A phenylalanine on an exposed helix sits at the middle of a long, mostly nonpolar site on the target, a glutathione transferase from Triparma. The binder, a 74-residue minibinder, lays two helices along this site. All structures and binding outcomes described here come from computation, and none has been measured.

Target sequence: MNPRKEFEKLKATDVFYNRLCSAEANSFENVAFFVAGVLSATFMKVDPQLITEYCGFWIAMRLLHTVTFISAWGNVGVAIAAVRTASYVFAAAAASSLVLFAAQASS

Starting binder: SPPAATKPALAAIKAVVVPAAEVSIEEIRKAKEDDEDDDEDEEFLDFLEELLLFNLKGFLRLLKRAEEYLDENQ

Computed backbone of the complex, before any changes:
């Protein structure tokens, strides 16, 4: 048995657990903003199909962000982190657009 | 508070998001160049690049849908 390999497995588990806890905290903040955008757009009677398409994209990007946030380690970690960053930006843009649609409808 | 402000705001979002996505795509391409192992890592990096390009295309489609919606409701 390779003791160094067992030590690296234990470190990876600790890193994984810490990233999972951080992903939960990040998701809560971003969910709150997204929900505010959805409720605002719904209250202002923005087209339900447009809201649904943006919600679907937001959900997909948040799932991708969480998976890549937890997984960004090892040899390909830089590339996974690049995907994580892009998915965060896409999700933030989708949520911000929903807020803009609500603002447009209210004027 | 003019409704015309929404289209410039969407354009501003696009102007931030597209370059950010392109930076991420370029980081993957550099990772493929630096990691010249002809193994499973390169195939996975190809998948990640295609995933980002697909997501960028999806985002641009959503922006087009938004512009069509705004045009229909002016």
């Amino acid at each position: 048995m390779n003791p160094r390999k067992e030590f690296e497995k234990l470190k990876a588990t600790d890193v994984f657990y810490n990233r999972l806890c951080s992903a939960e905290a990040n998701s809560f903040e971003n969910v709150a903003f997204f929900v505010a955008g959805v409720l605002s757009a719904t209250f202002m009677k923005v087209d339900p199909q447009l809201i649904t398409e943006y919600c679907g994209f937001w959900i997909a990007m948040r799932l991708l962000h969480t998976v890549t946030f937890i997984s960004a380690w090892g040899n390909v970690g830089v590339a996974i982190a690049a995907v994580r960053t892009a998915s965060y930006v896409f999700a933030a843009a989708a949520a911000s657009s929903l807020v803009l649609f609500a603002a447009q409808a209210s004027s | 508070s003019p409704p015309a402000a929404t289209k410039p705001a969407l354009a501003a979002i696009k102007a931030v998001v597209v370059p950010a996505a392109e930076v991420s795509i370029e980081e993957i391409r550099k990772a493929k160049e630096d990691d010249e192992d002809d193994d499973e890592d390169e195939e996975f990096l190809d998948f990640l690049e295609e995933l980002l390009l697909f997501n960028l295309k999806g985002f641009l489609r959503l922006l087009k849908r938004a512009e069509e919606y705004l045009d229909e409701n002016q």

Each mutant is compared with the baseline, the best design so far. Swaps are always in the binder, and the residues they contact belong to the target.

## Mutant 1

L48E, L56E, L63I and R65E alter the second helix. Leu48 rests on target Ala79, Ile80 and Val83, and Leu56 on Phe90. Leu63 grazes Tyr54, and Arg65 forms a salt bridge with Glu53. The mutant ranks far worse, with no reliable pose. Burying charge on nonpolar surface and facing Glu53 with another acid are both plausible causes.

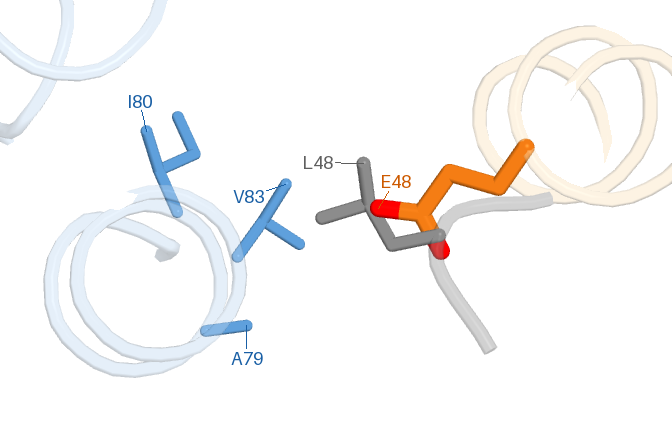
L48E overlaid on the baseline pose, with the old side chain gray, the new one orange and target Ala79, Ile80 and Val83 blue. Here and below, any dashes link polar atoms that lie close in one sampled model; the text goes by what most predictions agree on, which may be fewer bonds.

## Mutant 2

T6M, E27F, L52P and F59Y come together. Thr6 meets target Leu100 and Gln104, Glu27 meets Ala82, Leu52 meets Val83, and Phe59 nestles among Phe57, Phe90 and Ala93. Predicted affinity decreases sharply, and the binder cannot be placed with confidence. Proline probably disrupts the second helix, and the tyrosine hydroxyl may fit poorly among nonpolar neighbors.

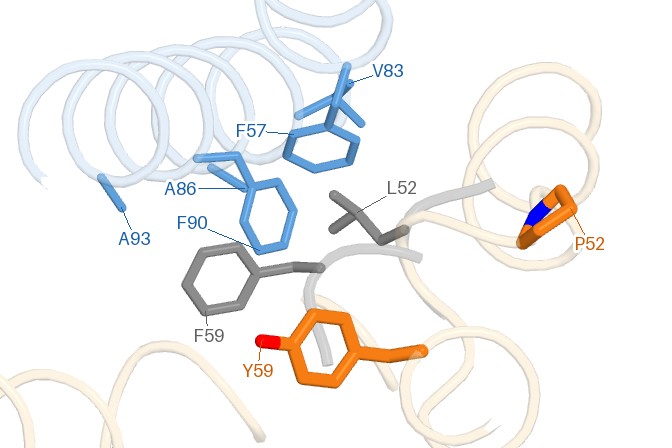
F59Y and L52P overlaid on the baseline pose, near target Phe57, Val83 and Phe90.

## Mutant 3

The swaps are F44H, L51M, Y69W and L70Y. Phe44 covers target Val76 and Ile80, Leu51 touches Leu64, and Leu70 touches Gln104. Tyr69 lies against Val46, Asp47 and Leu50, hydrogen bonding to the Asp47 backbone. The set is predicted to be severely damaging and yields no dependable pose. Histidine may weaken one nonpolar end of the interface while larger rings crowd the other.

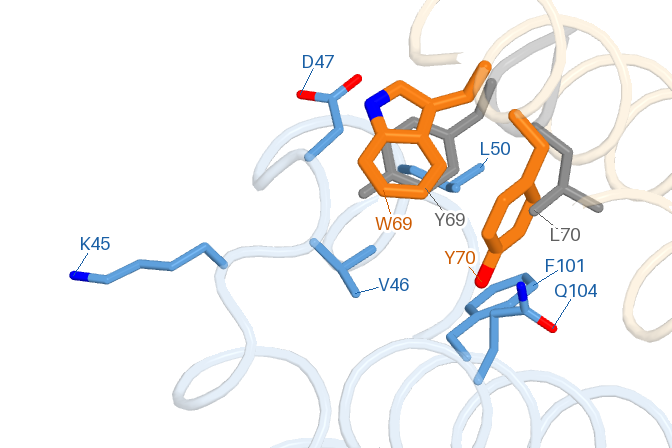
Y69W and L70Y beside target Val46, Asp47, Leu50 and Gln104.

## Mutant 4

S24N replaces a serine hydrogen bonded to the backbone of target Ala82, and A66G removes a methyl group lying on Phe101. This mutant ranks better and becomes the baseline. Asn24 gives up the hydrogen bond but touches Ala82 and Ala86. Near Gly66, binder Arg65 gains a salt bridge to Asp47 and binder Leu70 reaches Phe101, perhaps because the helix settles closer. Neither swap can be credited alone.

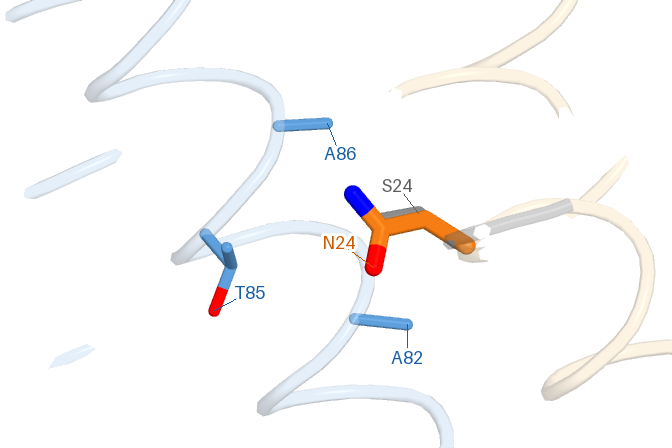
S24N beside target Ala82, Thr85 and Ala86.

## Mutant 5

P3K, A12P, D35A and N55L span both helices. Pro3 brushes target Gln104 and Ser107, Ala12 has no lasting contact, Asp35 hydrogen bonds to Asn75, and Asn55 sits against Met61 and Phe90. The result is far inferior by the score, with no trustworthy pose. A proline inside the first helix is the likeliest culprit.

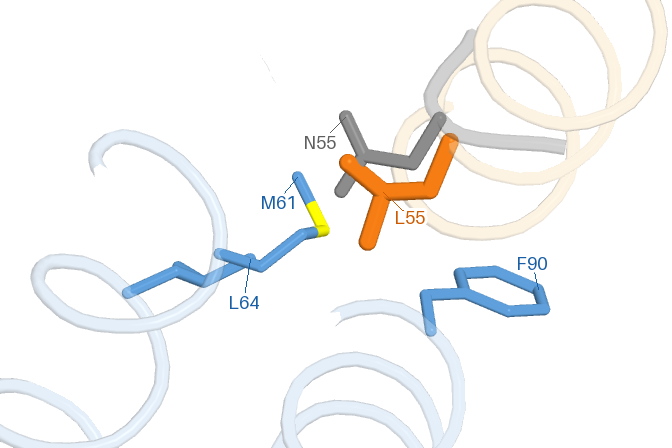
N55L beside target Met61, Leu64 and Phe90.

## Mutant 6

D41Y, L56F, L62W and Y69L all fall on the second helix. Asp41 contacts target Asn75 and Val76, and Leu56 contacts Phe90. Leu62 fits among Glu53, Tyr54 and Phe57, while Tyr69 covers Val46, Asp47 and Leu50. Predicted affinity decreases greatly, leaving the pose uncertain. The added aromatic rings may overfill an already close fit.

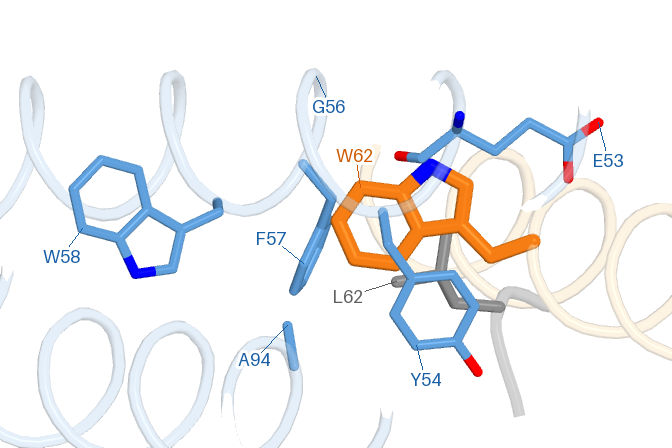
L62W overlaid on the baseline pose, near target Glu53, Tyr54 and Phe57.

## Mutant 7

L48W enlarges the leucine on target Ala79, Ile80 and Val83, and N55I replaces the amide beside Met61 and Phe90. The pair is predicted to be tolerated, and the baseline stays. Ile55 adds Phe57, but Trp48 loses Ile80, and binder Asp41 and Phe44 leave Val76. Gains and losses may cancel.

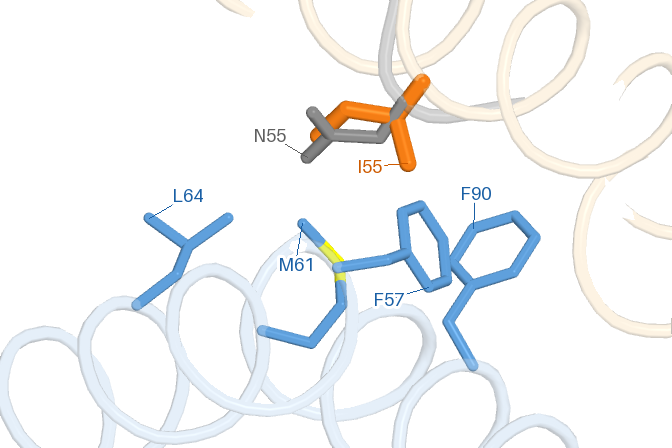
N55I among target Phe57, Met61, Leu64 and Phe90.

## Mutant 8

N24T changes the residue on target Ala82 and Ala86, and L62F the one against Glu53, Tyr54 and Phe57. The mutant ranks worse. Thr24 hydrogen bonds to the Ala82 backbone and adds Val83, while Phe62 keeps the leucine's partners. However, binder Thr6, Val17 and Ile28 lose Gln104, Val89 and Ala79 respectively, so the first helix may sit less well despite other gains.

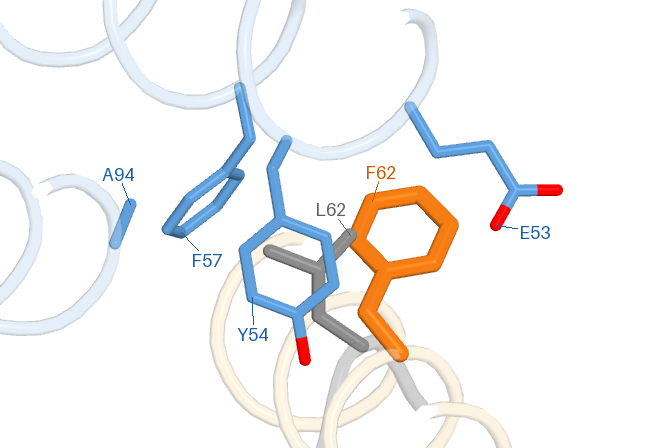
L62F beside target Glu53, Tyr54, Phe57 and Ala94.

## Mutant 9

Here the swaps are I28T, L48I, N55Q and L70V. Ile28 and Leu48 share the patch around target Ala79, Asn55 meets Met61 and Phe90, and Leu70 meets Phe101 and Gln104. Predicted affinity decreases. Gln55 gains Leu64 and a hydrogen bond to Ser87, but Thr28 disengages and Ile48 loses Ile80. The lost nonpolar contact probably outweighs the new bond.

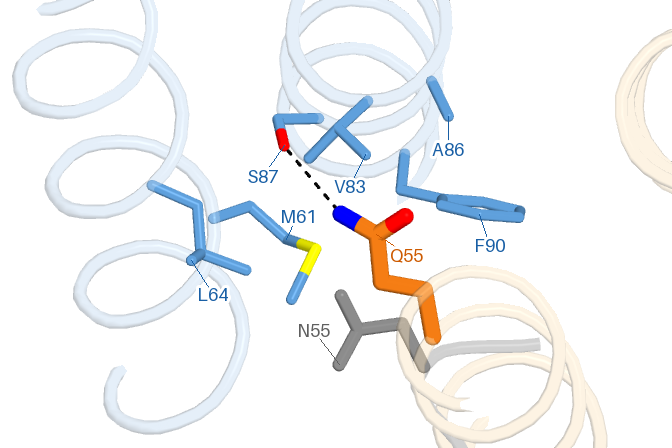
N55Q among target Met61, Leu64, Ser87 and Phe90.

## Mutant 10

D35A removes the side chain hydrogen bonded to target Asn75, and N55F replaces the asparagine on Met61 and Phe90. The ranking is about unchanged, so the baseline stands. Phe55 extends to Leu64, while Ala35 makes no stable contact. One effect may offset the other.

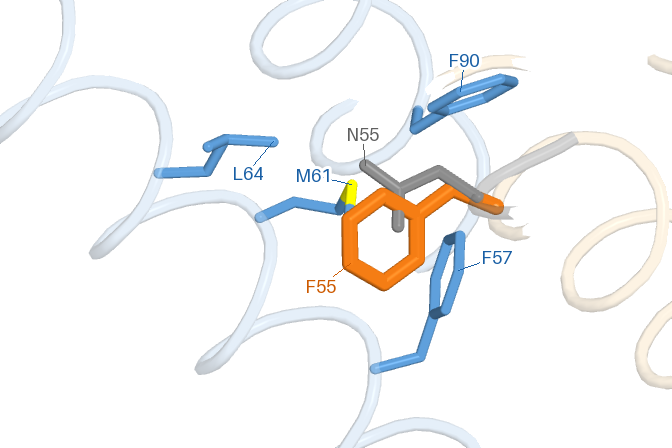
N55F among target Phe57, Met61, Leu64 and Phe90.

## Mutant 11

D35A and N55F return, joined by A20V and G58R. Ala20 has no regular partner, and Gly58 only grazes target Phe57. The combination is predicted to be advantageous, and all four swaps are carried forward. Val20 reaches Val89, Arg58 lies on Phe57, and Phe55 touches Phe57, Met61, Leu64 and Phe90. Comparison with mutant 10 points to A20V, G58R or both, presumably because longer side chains cover nonpolar surface left open before.

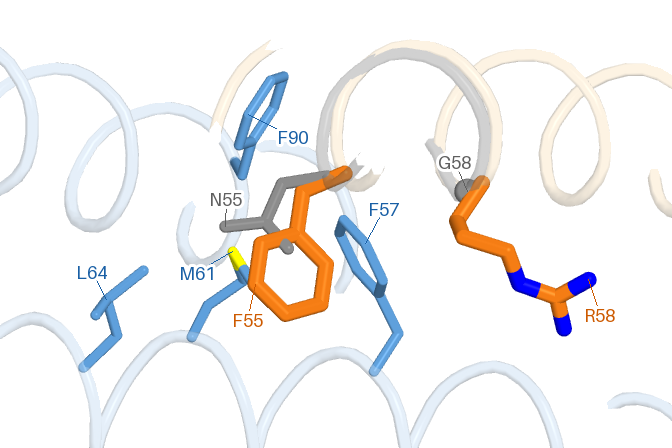
N55F and G58R beside target Phe57, Met61, Leu64 and Phe90.

## Mutant 12

L10K, I28V, D41N and L70D affect both ends of the interface. Leu10 and Leu70 share target Phe101, with Leu70 also on Gln104. Ile28 touches Ala79, and Asp41 touches Val76. This mutant ranks far worse and has no convincing pose. Charged groups around the Phe101 ring are the probable cost.

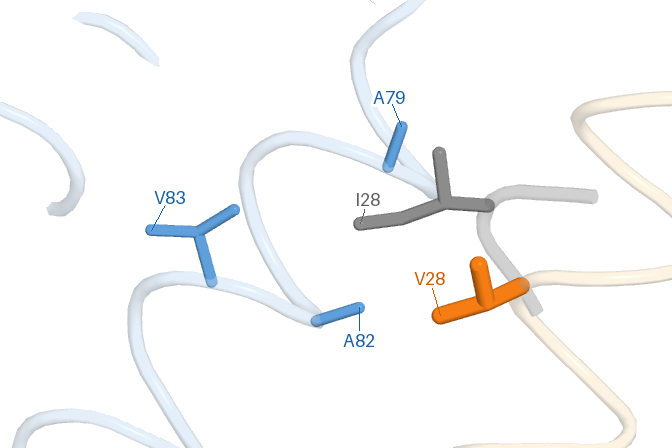
I28V overlaid on the baseline pose, near target Ala79, Ala82 and Val83.

## Mutant 13

The swaps are E27K, L45I, L52Y and L62M. Glu27 skims target Val78 and Ala82, Leu45 meets Val76, Leu52 covers Val83 and Ala86, and Leu62 adjoins Glu53, Tyr54 and Phe57. Predicted affinity holds about level, and the swaps are not kept. Tyr52 retains its partners, Met62 adds Ala94, and Ile45 adds Asn75 and Ala79. Contacts lost by binder Leu48 and Leu51 may balance these gains.

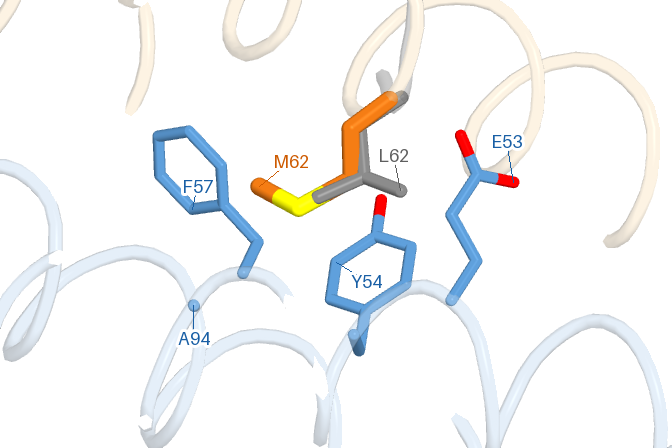
L62M beside target Glu53, Tyr54, Phe57 and Ala94.

## Mutant 14

P8A and V23E change residues outside the interface, N24S reverts the asparagine on target Ala82 and Thr85, and L63Q replaces a leucine skimming Tyr54 and Ser97. The set is predicted to be tolerated, leaving the baseline in place. Ser24 hydrogen bonds to the Ala82 backbone, and Gln63 to Tyr54 and Ser97. These bonds may only repay the cost of taking polar groups out of water.

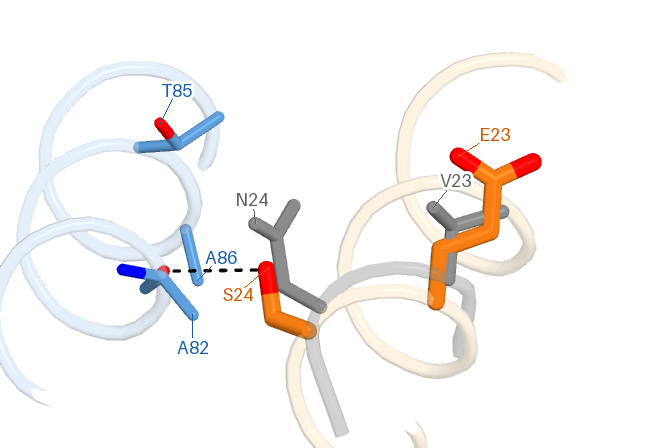
N24S and V23E with target Ala82, Thr85 and Ala86.

## Mutant 15

I28E puts a charge where isoleucine meets target Ala79. L48V, L52A and R58N shorten side chains: Leu48 and Leu52 cover the patch around Val83, and Arg58 covers Phe57. By the score the mutant is far inferior, and no firm pose emerges. Stripping nonpolar cover from this target helix while adding an acid is the likely reason.

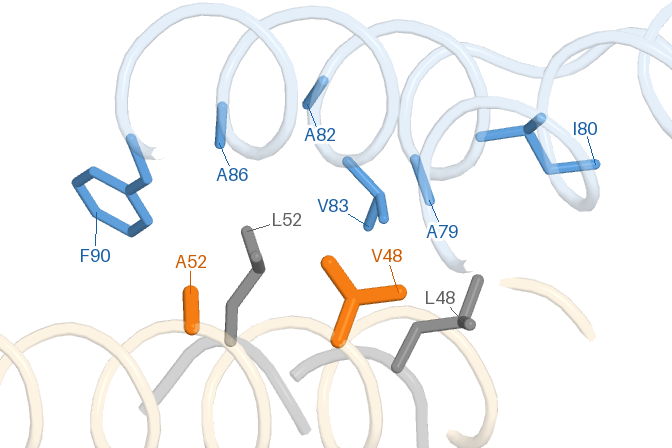
L48V and L52A beside target Ala79, Ile80, Val83 and Ala86.

## Mutant 16

P3V, T6V, E50D and L63M come together. Pro3 touches target Ser107, and Thr6 lies on Leu100 and hydrogen bonds to Gln104. Glu50 has no consistent partner, and Leu63 grazes Tyr54 and Ser97. Predicted affinity increases, and the swaps are kept. Val3 stays on Ser107, and Val6 stays on Leu100 and Gln104 without the hydrogen bond. Asp50 and Met63 add no partners. Valine may suit Leu100 better than threonine does, but the contacts do not clearly explain the gain.

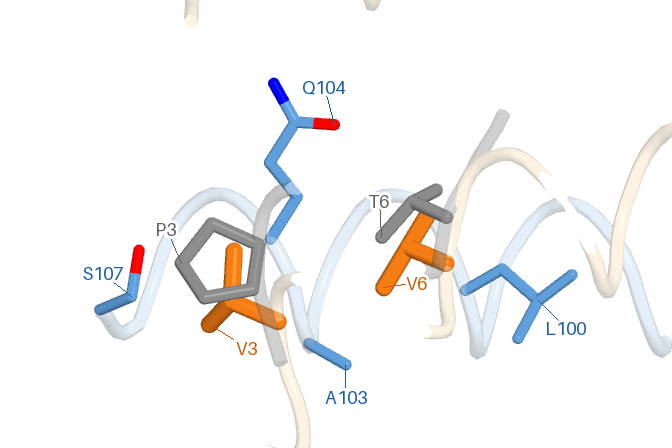
T6V and P3V beside target Leu100, Ala103, Gln104 and Ser107.

## What the predictions favor

Mutant 16 is the best design overall and ranks far better than the start. It carries P3V, T6V, A20V, S24N, D35A, E50D, N55F, G58R, L63M and A66G.

Final binder: SPVAAVKPALAAIKAVVVPVAEVNIEEIRKAKEDAEDDDEDEEFLDFLEDLLLFFLKRFLRLMKRGEEYLDENQ

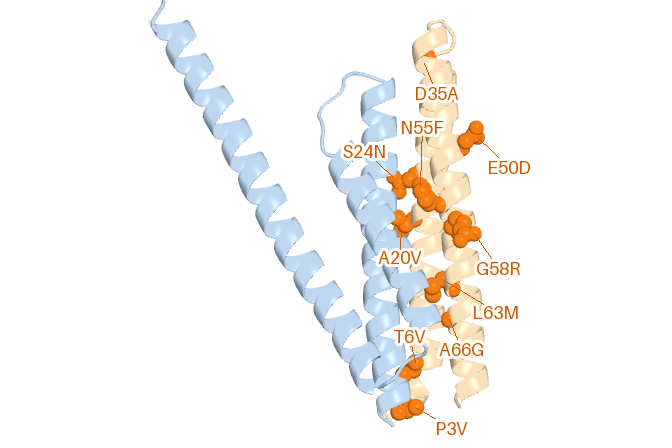
The final complex, with the target pale blue, the binder pale orange and side chains that differ from the start as orange spheres.

The predictions favor a continuous nonpolar face across two intact helices. At the center, binder Val17, Ala21, Leu56 and Phe59 surround target Phe90. At one end, binder Ile28, Phe44, Leu48 and Leu52 cover the target helix from Val76 to Ala86. At the other, binder Val6, Leu10, Tyr69 and Leu70 cover target Leu100, Phe101 and Gln104. Binder Leu62 fits against target Tyr54 and Phe57, beside the salt bridge from binder Arg65 to target Glu53.

Improved designs extend this face with valine at binder position 20 and arginine at 58, and keep 66 small. Position 55 accepts isoleucine or phenylalanine, and 48 and 52 accept aromatics. Position 62 accepts flexible methionine, whereas rings there appear only in mutants that rank worse. Extra hydrogen bonds bring no consistent benefit.

Every damaging mutant carries several swaps, so individual blame remains an inference. The pattern argues against prolines within the helices, charges at binder positions 10, 28, 48, 56 and 70, an acid at 65, and smaller side chains at 28, 48 and 52.